A phenylalanine on one of the target's helices marks this site, with aliphatic side chains nearby and lysines and arginines around them. The target is the DNA/RNA-binding protein Alba from a Candidatus Bathyarchaeota archaeon, and the binder is a 120-residue nanobody.

Target sequence: MSSNLSENDTVLVGKKPLMNYVIACLTLFDSNISPIKVKARGLAISRAVDAVELLRRAFIKDLKIKIISTDTLMFTKRSGIDRSISTIEIVISKPDTR

Starting nanobody: QVQLQESGGGSVQAGGSLRLSCVASGSVSMILRTDWYRQAPGKQRELVAGIAKYVSPFYGDFVKGRFTISRDNAKNTVYLQMDSLKPEDTAVYYCAALILYPSDNYDEYWGHGTQVTVSS

Predicted complex (target, then binder):
């Protein structure tokens, strides 16, 4: 039982198998956390879309996708060189009663 | 690859019951979700019920508690128990399975359908 978290309504999509992120979404919904945010950056952006679509197709047919937003995250590496990366945030909610 | 075979259709009088079976063969361990759909003449195909890992079964609004979907893992079979049948339930019923491959690709496979006819 780990504490932690900065945001308990967010799934951060990375390089793990797709089902890991789908199960994370289901777990949050089962805990009555809705809406939730599915976030990714760079090459993981396509996987975030895949996770939301698989969640809808396989598990929650009437899933609501409330908003999709994109942005740019700026940061500086140790070398002093500025870098940027594209980001996505997909806000989803379960239908009423579930 | 998955093959699906429906059975159990037929004719029944209104108020009667039928149990449809969907037997899966092939890569059955990769199936995430199995659905029953139906299509009546002149109407769009509609989702009747679905059963998936991790979640409770789903039912279309028109079912109103009359149908129950279930799974027998030992037989790789998904059933649709249909009770209190009405003439408007007359349709071809199709089984469909959603497969997730280890590559994170997914596909949907369909059976050929079984006819259900409910007479007044």
């Amino acid at each position: 039982m780990s504490s932690n978290l900065s945001e308990n309504d967010t799934v951060l999509v990375g390089k793990k198998p797709l089902m890991n992120y789908v199960i994370a979404c289901l777990t949050l919904f089962d805990s009555n956390i809705s809406p939730i945010k599915v976030k990714a950056r760079g090459l993981a952006i396509s996987r975030a879309v895949d996770a939301v679509e698989l969640l809808r197709r396989a598990f929650i047919k009437d899933l609501k996708i409330k908003i999709i937003s994109t942005d740019t995250l700026m940061f500086t590496k140790r070398s002093g060189i500025d870098r940027s990366i594209s980001t996505i945030e997909i806000v989803i909610s379960k239908p009423d009663t579930r | 690859q998955v093959q699906l075979q429906e059975s159990g259709g037929g004719s029944v009088q209104a108020g009667g019951s039928l149990r449809l079976s969907c037997v899966a063969s092939g890569s059955v361990s990769m199936i995430l979700r199995t659905d029953w759909y139906r299509q009546a003449p002149g109407k769009q195909r509609e989702l009747v019920a679905g059963i998936a890992k991790y979640v409770s079964p789903f039912y279309g609004d028109f079912v109103k508690g009359r149908f129950t979907i279930s799974r027998d893992n030992a037989k790789n079979t998904v059933y649709l128990q249909m009770d209190s049948l009405k003439p408007e339930d007359t349709a071809v019923y199709y089984c469909a399975a959603l497969i997730l491959y280890p590559s994170d690709n997914y596909d949907e496979y369909w059976g050929h359908g079984t006819q259900v006819t409910v007479s007044s």

All structures are predicted, and each outcome comes from comparing computed interfaces, with nothing measured. Numbering runs sequentially along each chain and follows no antibody scheme.

At the start, that phenylalanine, target F59, meets binder L32 in CDR1 and A52, Y54 and V55 in CDR2. Binder D35, D104 and E108 form salt bridges with target K61, R47 and R57, respectively. Each variant is built on the template, meaning the best design so far.

## Variant 1

The variant with N to R at position 105 and E to D at position 108 is set against the start, and its predicted binding is superior. In CDR3, neither N105 nor R105 holds a lasting contact, and the shorter D108 keeps the salt bridge to target R57. Binder L32 gains target A58, while binder Y54 loses target M19. These shifts do not single out either change, and both enter the template.

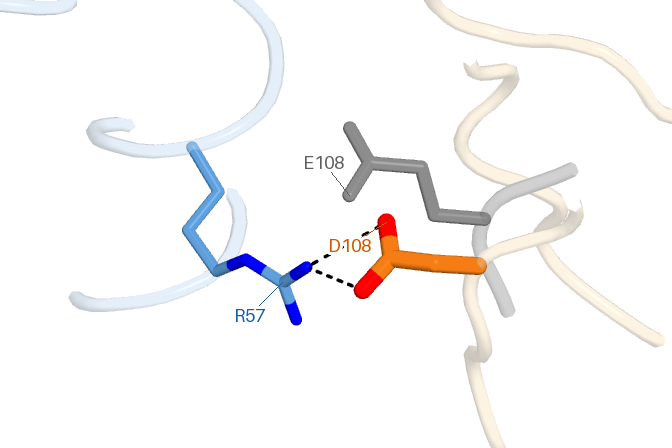
E to D at position 108 beside target R57, with the old side chain gray, the new one orange and target residues blue. Each close-up shows one of several predicted models, with close polar atoms joined by dashes; the text counts only contacts that most of the models share.

## Variant 2

The binder is modified through V to M at position 55, and its predicted affinity falls. Either CDR2 side chain rests against target F59. Binder L32 picks up target M19, and framework L47 leaves target K61. The longer, more flexible methionine may fit less well, but the contacts give no clear cause. V55 stays.

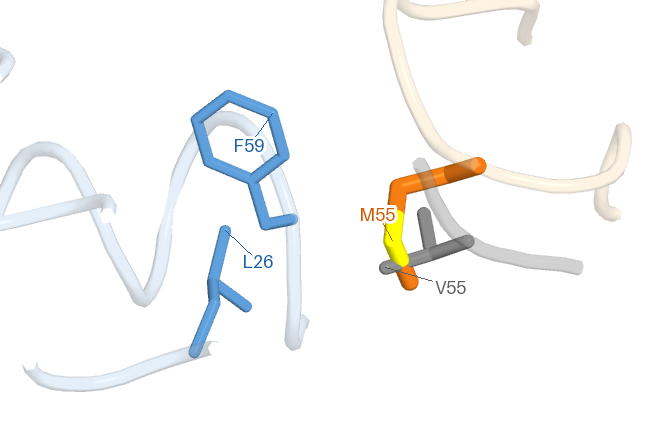
V to M at position 55, with target L26 and F59.

## Variant 3

With K to L at position 53 applied, binding is predicted to be enhanced. This CDR2 residue only grazes target F59, before and after. Elsewhere, binder L32 gains target M19, binder L98 gains target L54 and binder Y106 gains target L18, while framework L47 loses target K61. The benefit may be indirect, perhaps from removing a positive charge near a hydrophobic patch with basic surroundings. L53 joins the template.

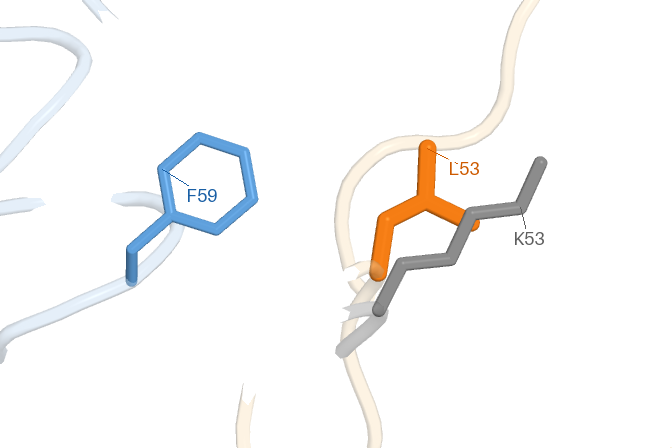
K to L at position 53, with target F59.

## Variant 4

The variant with L to V at position 32 and Y to R at position 106 is compared with the template, and its predicted binding is far inferior. Binder L32 lies against target M19, L54, A58 and F59, a patch the shorter valine hardly reaches. Binder R106 forms a salt bridge with target D50 but gives up the tyrosine's packing against target L18, L54 and R57. The ion pair apparently cannot repay the combined loss of packing, and neither change is kept.

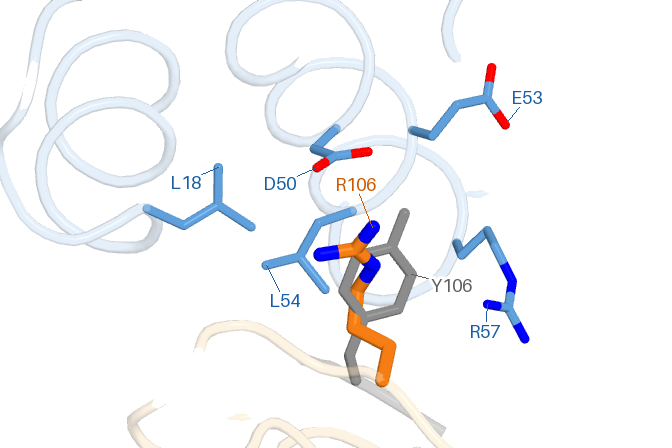
Y to R at position 106, with target L18, D50, E53, L54 and R57.

## Variant 5

The changes are L to G at position 32 and Y to L at position 54, and predicted affinity falls sharply. No reliable bound arrangement emerges, so the new contacts are unknown. Glycine removes the side chain that fills the hydrophobic patch, and leucine replaces a ring lying against target I23, L26 and F59. Either could contribute, and the template stands.

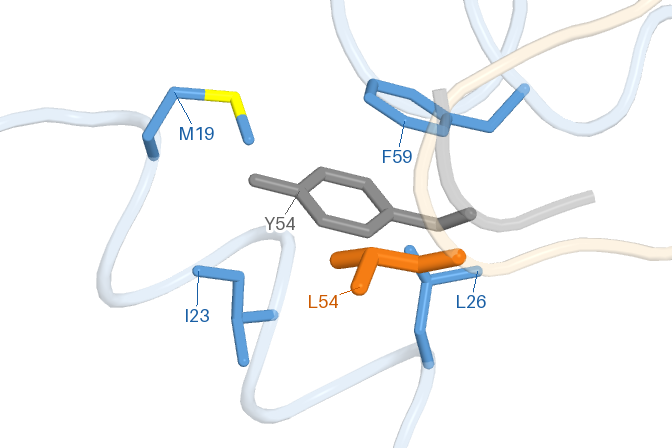
Y to L at position 54, with target M19, I23, L26 and F59.

## Variant 6

With Y to F at position 54 applied, predicted binding is roughly maintained. The ring still meets target L26 and F59, although the contact with target I23 lapses. The hydroxyl therefore seems to add little on this nonpolar surface. The template keeps Y54.

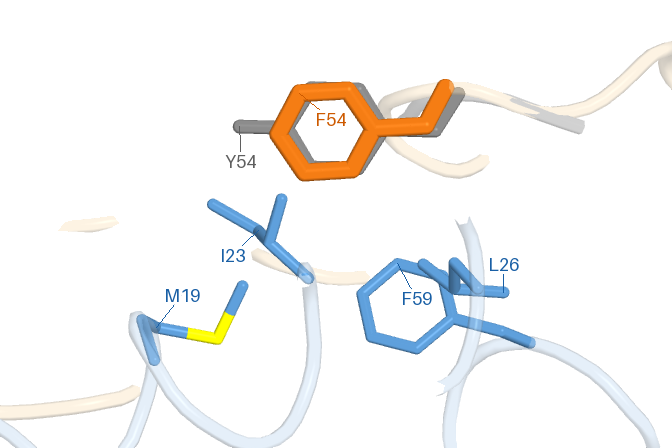
Y to F at position 54, with target M19, I23, L26 and F59.

## Variant 7

Set against the template, the variant with L to I at position 100 and Y to F at position 106 shows superior predicted binding. In CDR3, I100 keeps target M19 but lets go of target L54. Binder F106 loses the hydrogen bond to target D50 while retaining the packing against target L18, D50, L54 and R57. Binder A52 regains target F59. The hydrogen bond looks dispensable, perhaps because burying a hydroxyl has its own cost, but neither change is tested alone. Both are carried forward.

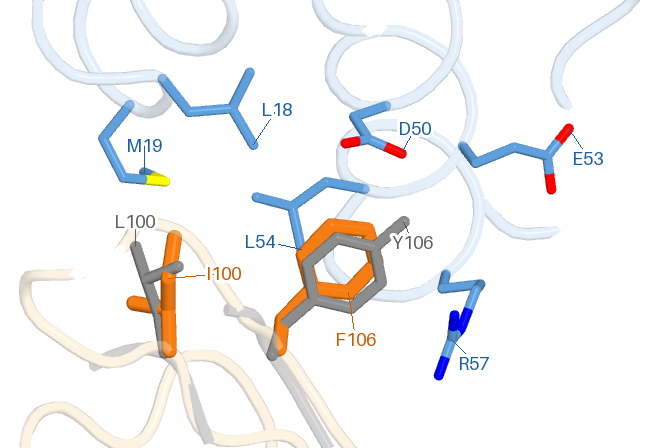
Y to F at position 106 and L to I at position 100, with target L18, M19, D50, E53, L54 and R57.

## Variant 8

The binder is altered through R to K at position 33 and F to S at position 106, and its computed affinity drops steeply. The complex cannot be modelled with confidence. In the template, R33 of CDR1 hydrogen-bonds to the backbone of target A58, and binder F106 covers target L18 and L54. Lysine keeps the charge but may miss that bond, and serine is probably too small and polar to replace a ring. Both are dropped.

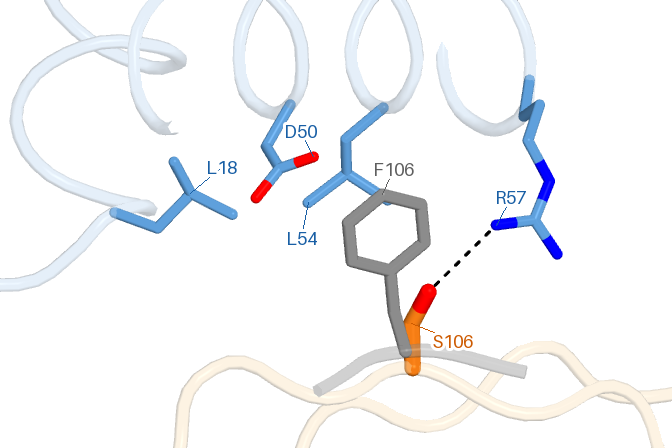
F to S at position 106, with target L18, D50, L54 and R57.

## Variant 9

With L to D at position 32 and L to N at position 53, binding is expected to be greatly reduced. The nanobody's placement becomes uncertain. In the template's arrangement, binder D32 would bury a carboxylate among target M19, L54, A58 and F59, a plausible penalty. Binder N53 also displaces the leucine favored in variant 3, so the blame cannot be divided. The template is unchanged.

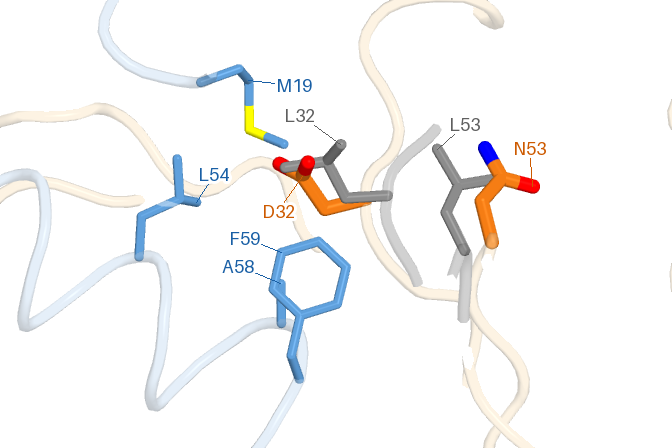
L to D at position 32 and L to N at position 53, laid onto the template's pose, with target M19, L54, A58 and F59.

## Variant 10

The variant with R to Q at position 33 and L to Y at position 98 is weighed against the template, and its predicted binding is much weaker. It finds no dependable binding position. In the template, L98 of CDR3 nestles against target L54, R57 and A58, where tyrosine may be too bulky. Glutamine may also fall short of the backbone of target A58. Neither is retained.

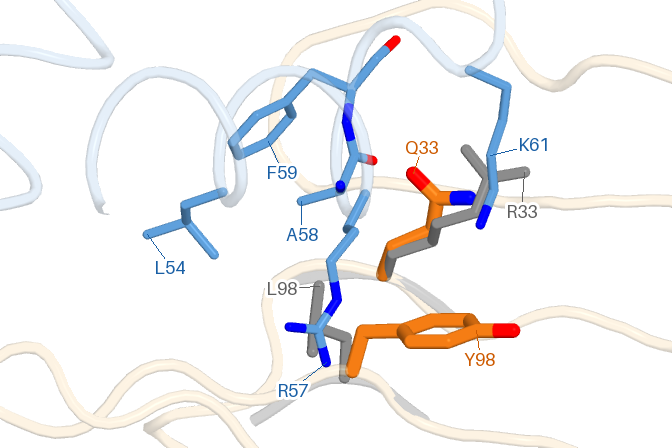
R to Q at position 33 and L to Y at position 98, overlaid on the template's pose, with target L54, R57, A58, F59 and K61.

## Variant 11

The binder takes L to R at position 98 and F to M at position 106, and its predicted affinity falls a long way. The modelled complex is too uncertain to supply contacts. Binder R98 would bring a positive charge next to target R57, and binder M106 would trade a flat ring for a flexible chain. Either might unsettle CDR3, and the template stays as it is.

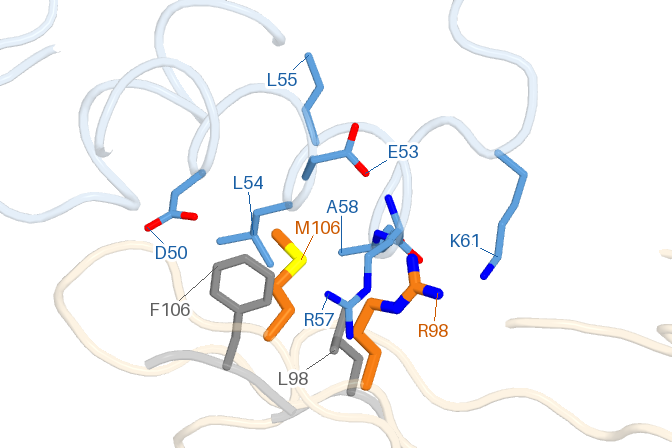
F to M at position 106 and L to R at position 98, placed on the template's pose, with target D50, E53, L54, L55, R57, A58 and K61.

## Variant 12

With L to W at position 53 and D to W at position 108 applied, predicted binding is strongly reduced. Binder W53 merely brushes target F59, as leucine does, while binder W108 forfeits the salt bridge to target R57. Binder L32 loses target A58, and binder R33 moves its hydrogen bond from the backbone of target A58 to that of R57. The lost ion pair may matter, though added bulk at either position could also shift the fit. Both are discarded.

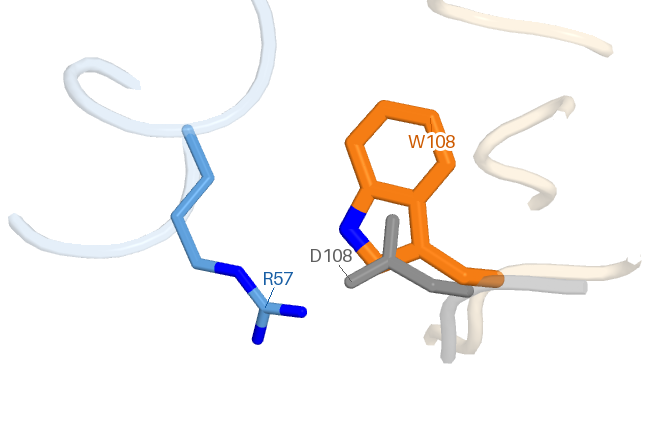
D to W at position 108, with target R57.

## Variant 13

Compared with the template, the variant with Y to F at position 54 and V to G at position 55 has inferior predicted binding. Binder F54 keeps target I23 and F59 but not L26. Binder G55 no longer holds target F59, and neither does binder L32. Since the ring change alone is about neutral in variant 6, the missing valine is the likelier cause. The template holds.

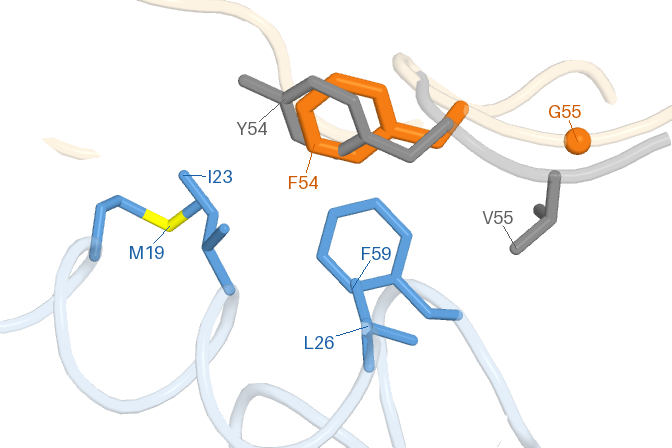
Y to F at position 54 and V to G at position 55, with target M19, I23, L26 and F59.

## Variant 14

The binder is modified through Y to F at position 54 and I to V at position 100, and its modelled affinity falls sharply. Binder F54 now contacts only target F59, and binder V100 loses target M19. Given variant 6, the shorter reach of valine is the main suspect, although the two losses may compound each other. Neither change is adopted.

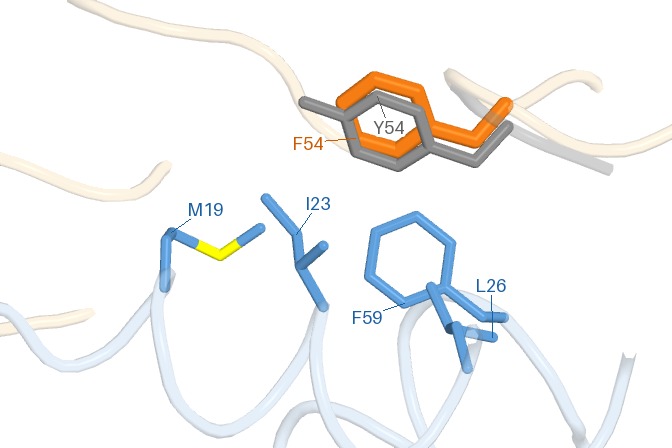
Y to F at position 54, with target M19, I23, L26 and F59.

## Variant 15

With Y to G at position 54 applied, binding is predicted to be reduced. The ring's contacts with target I23, L26 and F59 vanish, and binder L32 also slips off target F59. Read alongside variant 6, this suggests that the ring supplies the useful packing. Binder Y54 remains.

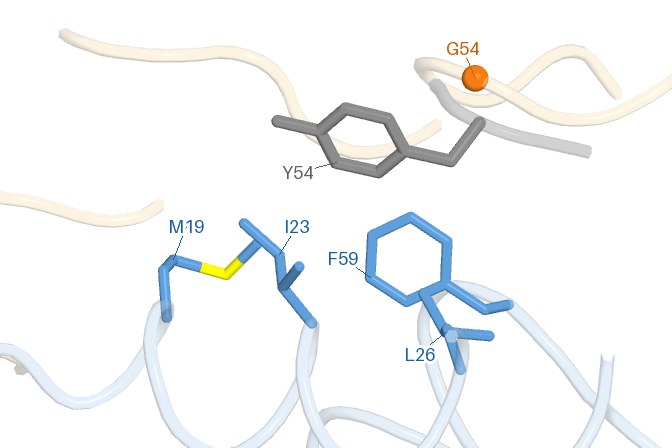
Y to G at position 54, with target M19, I23, L26 and F59.

## Variant 16

The variant with D to K at position 35 is set against the template, and its computed binding is far inferior. This CDR1 position loses its salt bridge to target K61, and the lysine only skims target R57. Binder L32 loses target A58, and binder R33 loses its backbone hydrogen bond there. Reversing the charge beside basic target residues probably pushes the loop out of place. D35 is kept.

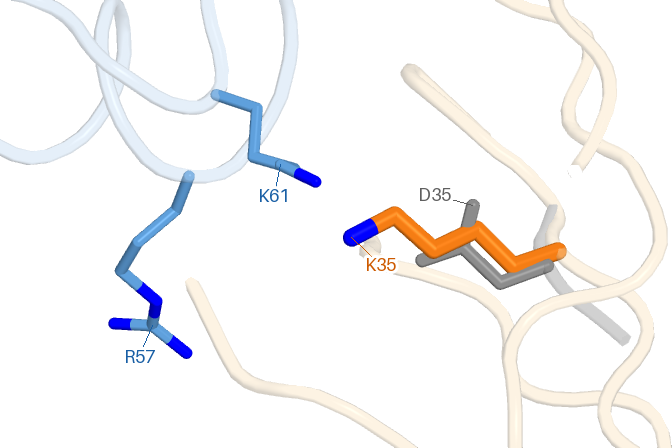
D to K at position 35, with target R57 and K61.

## Variant 17

The changes are L to F at position 32 and I to M at position 100, and predicted affinity drops heavily. No trustworthy docked structure results. Both template residues touch target M19, so a wider ring and a longer chain might crowd the same spot, but there are no contacts to confirm this. Neither goes forward.

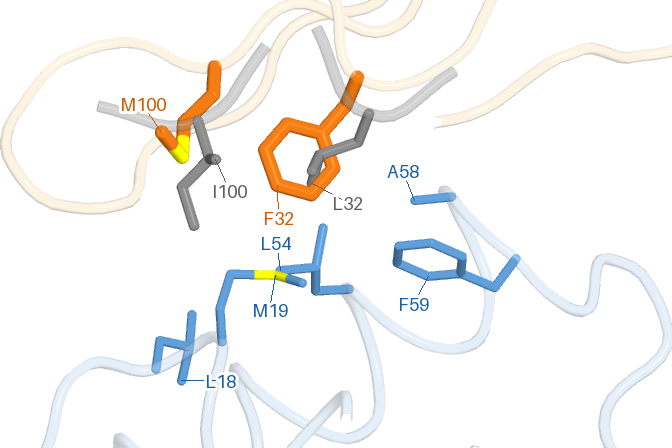
L to F at position 32 and I to M at position 100, with target L18, M19, L54, A58 and F59.

## Design notes

The best design is variant 7, with a confidently modelled interface and far better predicted binding than the start. It differs from the start at binder L53, I100, R105, F106 and D108.

Final nanobody: QVQLQESGGGSVQAGGSLRLSCVASGSVSMILRTDWYRQAPGKQRELVAGIALYVSPFYGDFVKGRFTISRDNAKNTVYLQMDSLKPEDTAVYYCAALIIYPSDRFDDYWGHGTQVTVSS

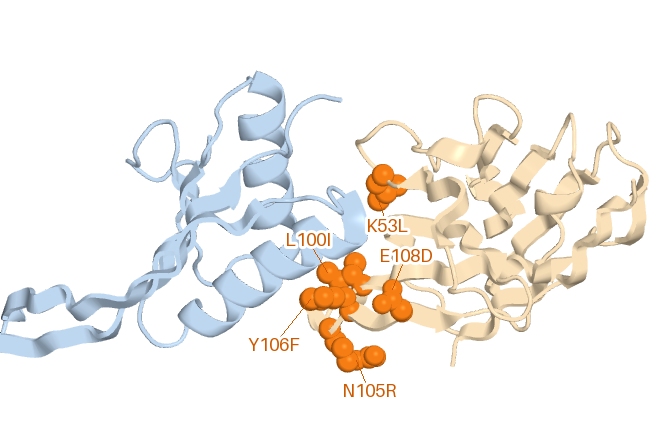
The whole final complex, with the target pale blue, the binder pale orange and side chains that differ from the start as orange spheres.

The predictions favor a closely fitted hydrophobic center. On the binder, that means leucines at 32 and 98 against target L54 and A58, isoleucine at 100 reaching target M19, and an aromatic ring at 54 with valine at 55 against target F59. They also favor a ring at binder 106 over target L18 and L54, and leucine over lysine at binder 53. Neither ring appears to need a hydroxyl.

Around that center, the favored design pairs acidic binder residues 35, 104 and 108 with target K61, R47 and R57, and keeps binder R33 bonded to the backbone of target A58. Binder D35 has the most direct support, position 104 is never varied, and the preferences at 32, 33, 98, 100, 106 and 108 rest on paired changes. The predictions argue against placing new positive charge opposite target R57 or K61, and against shrinking, charging or enlarging the binder's central hydrophobic side chains.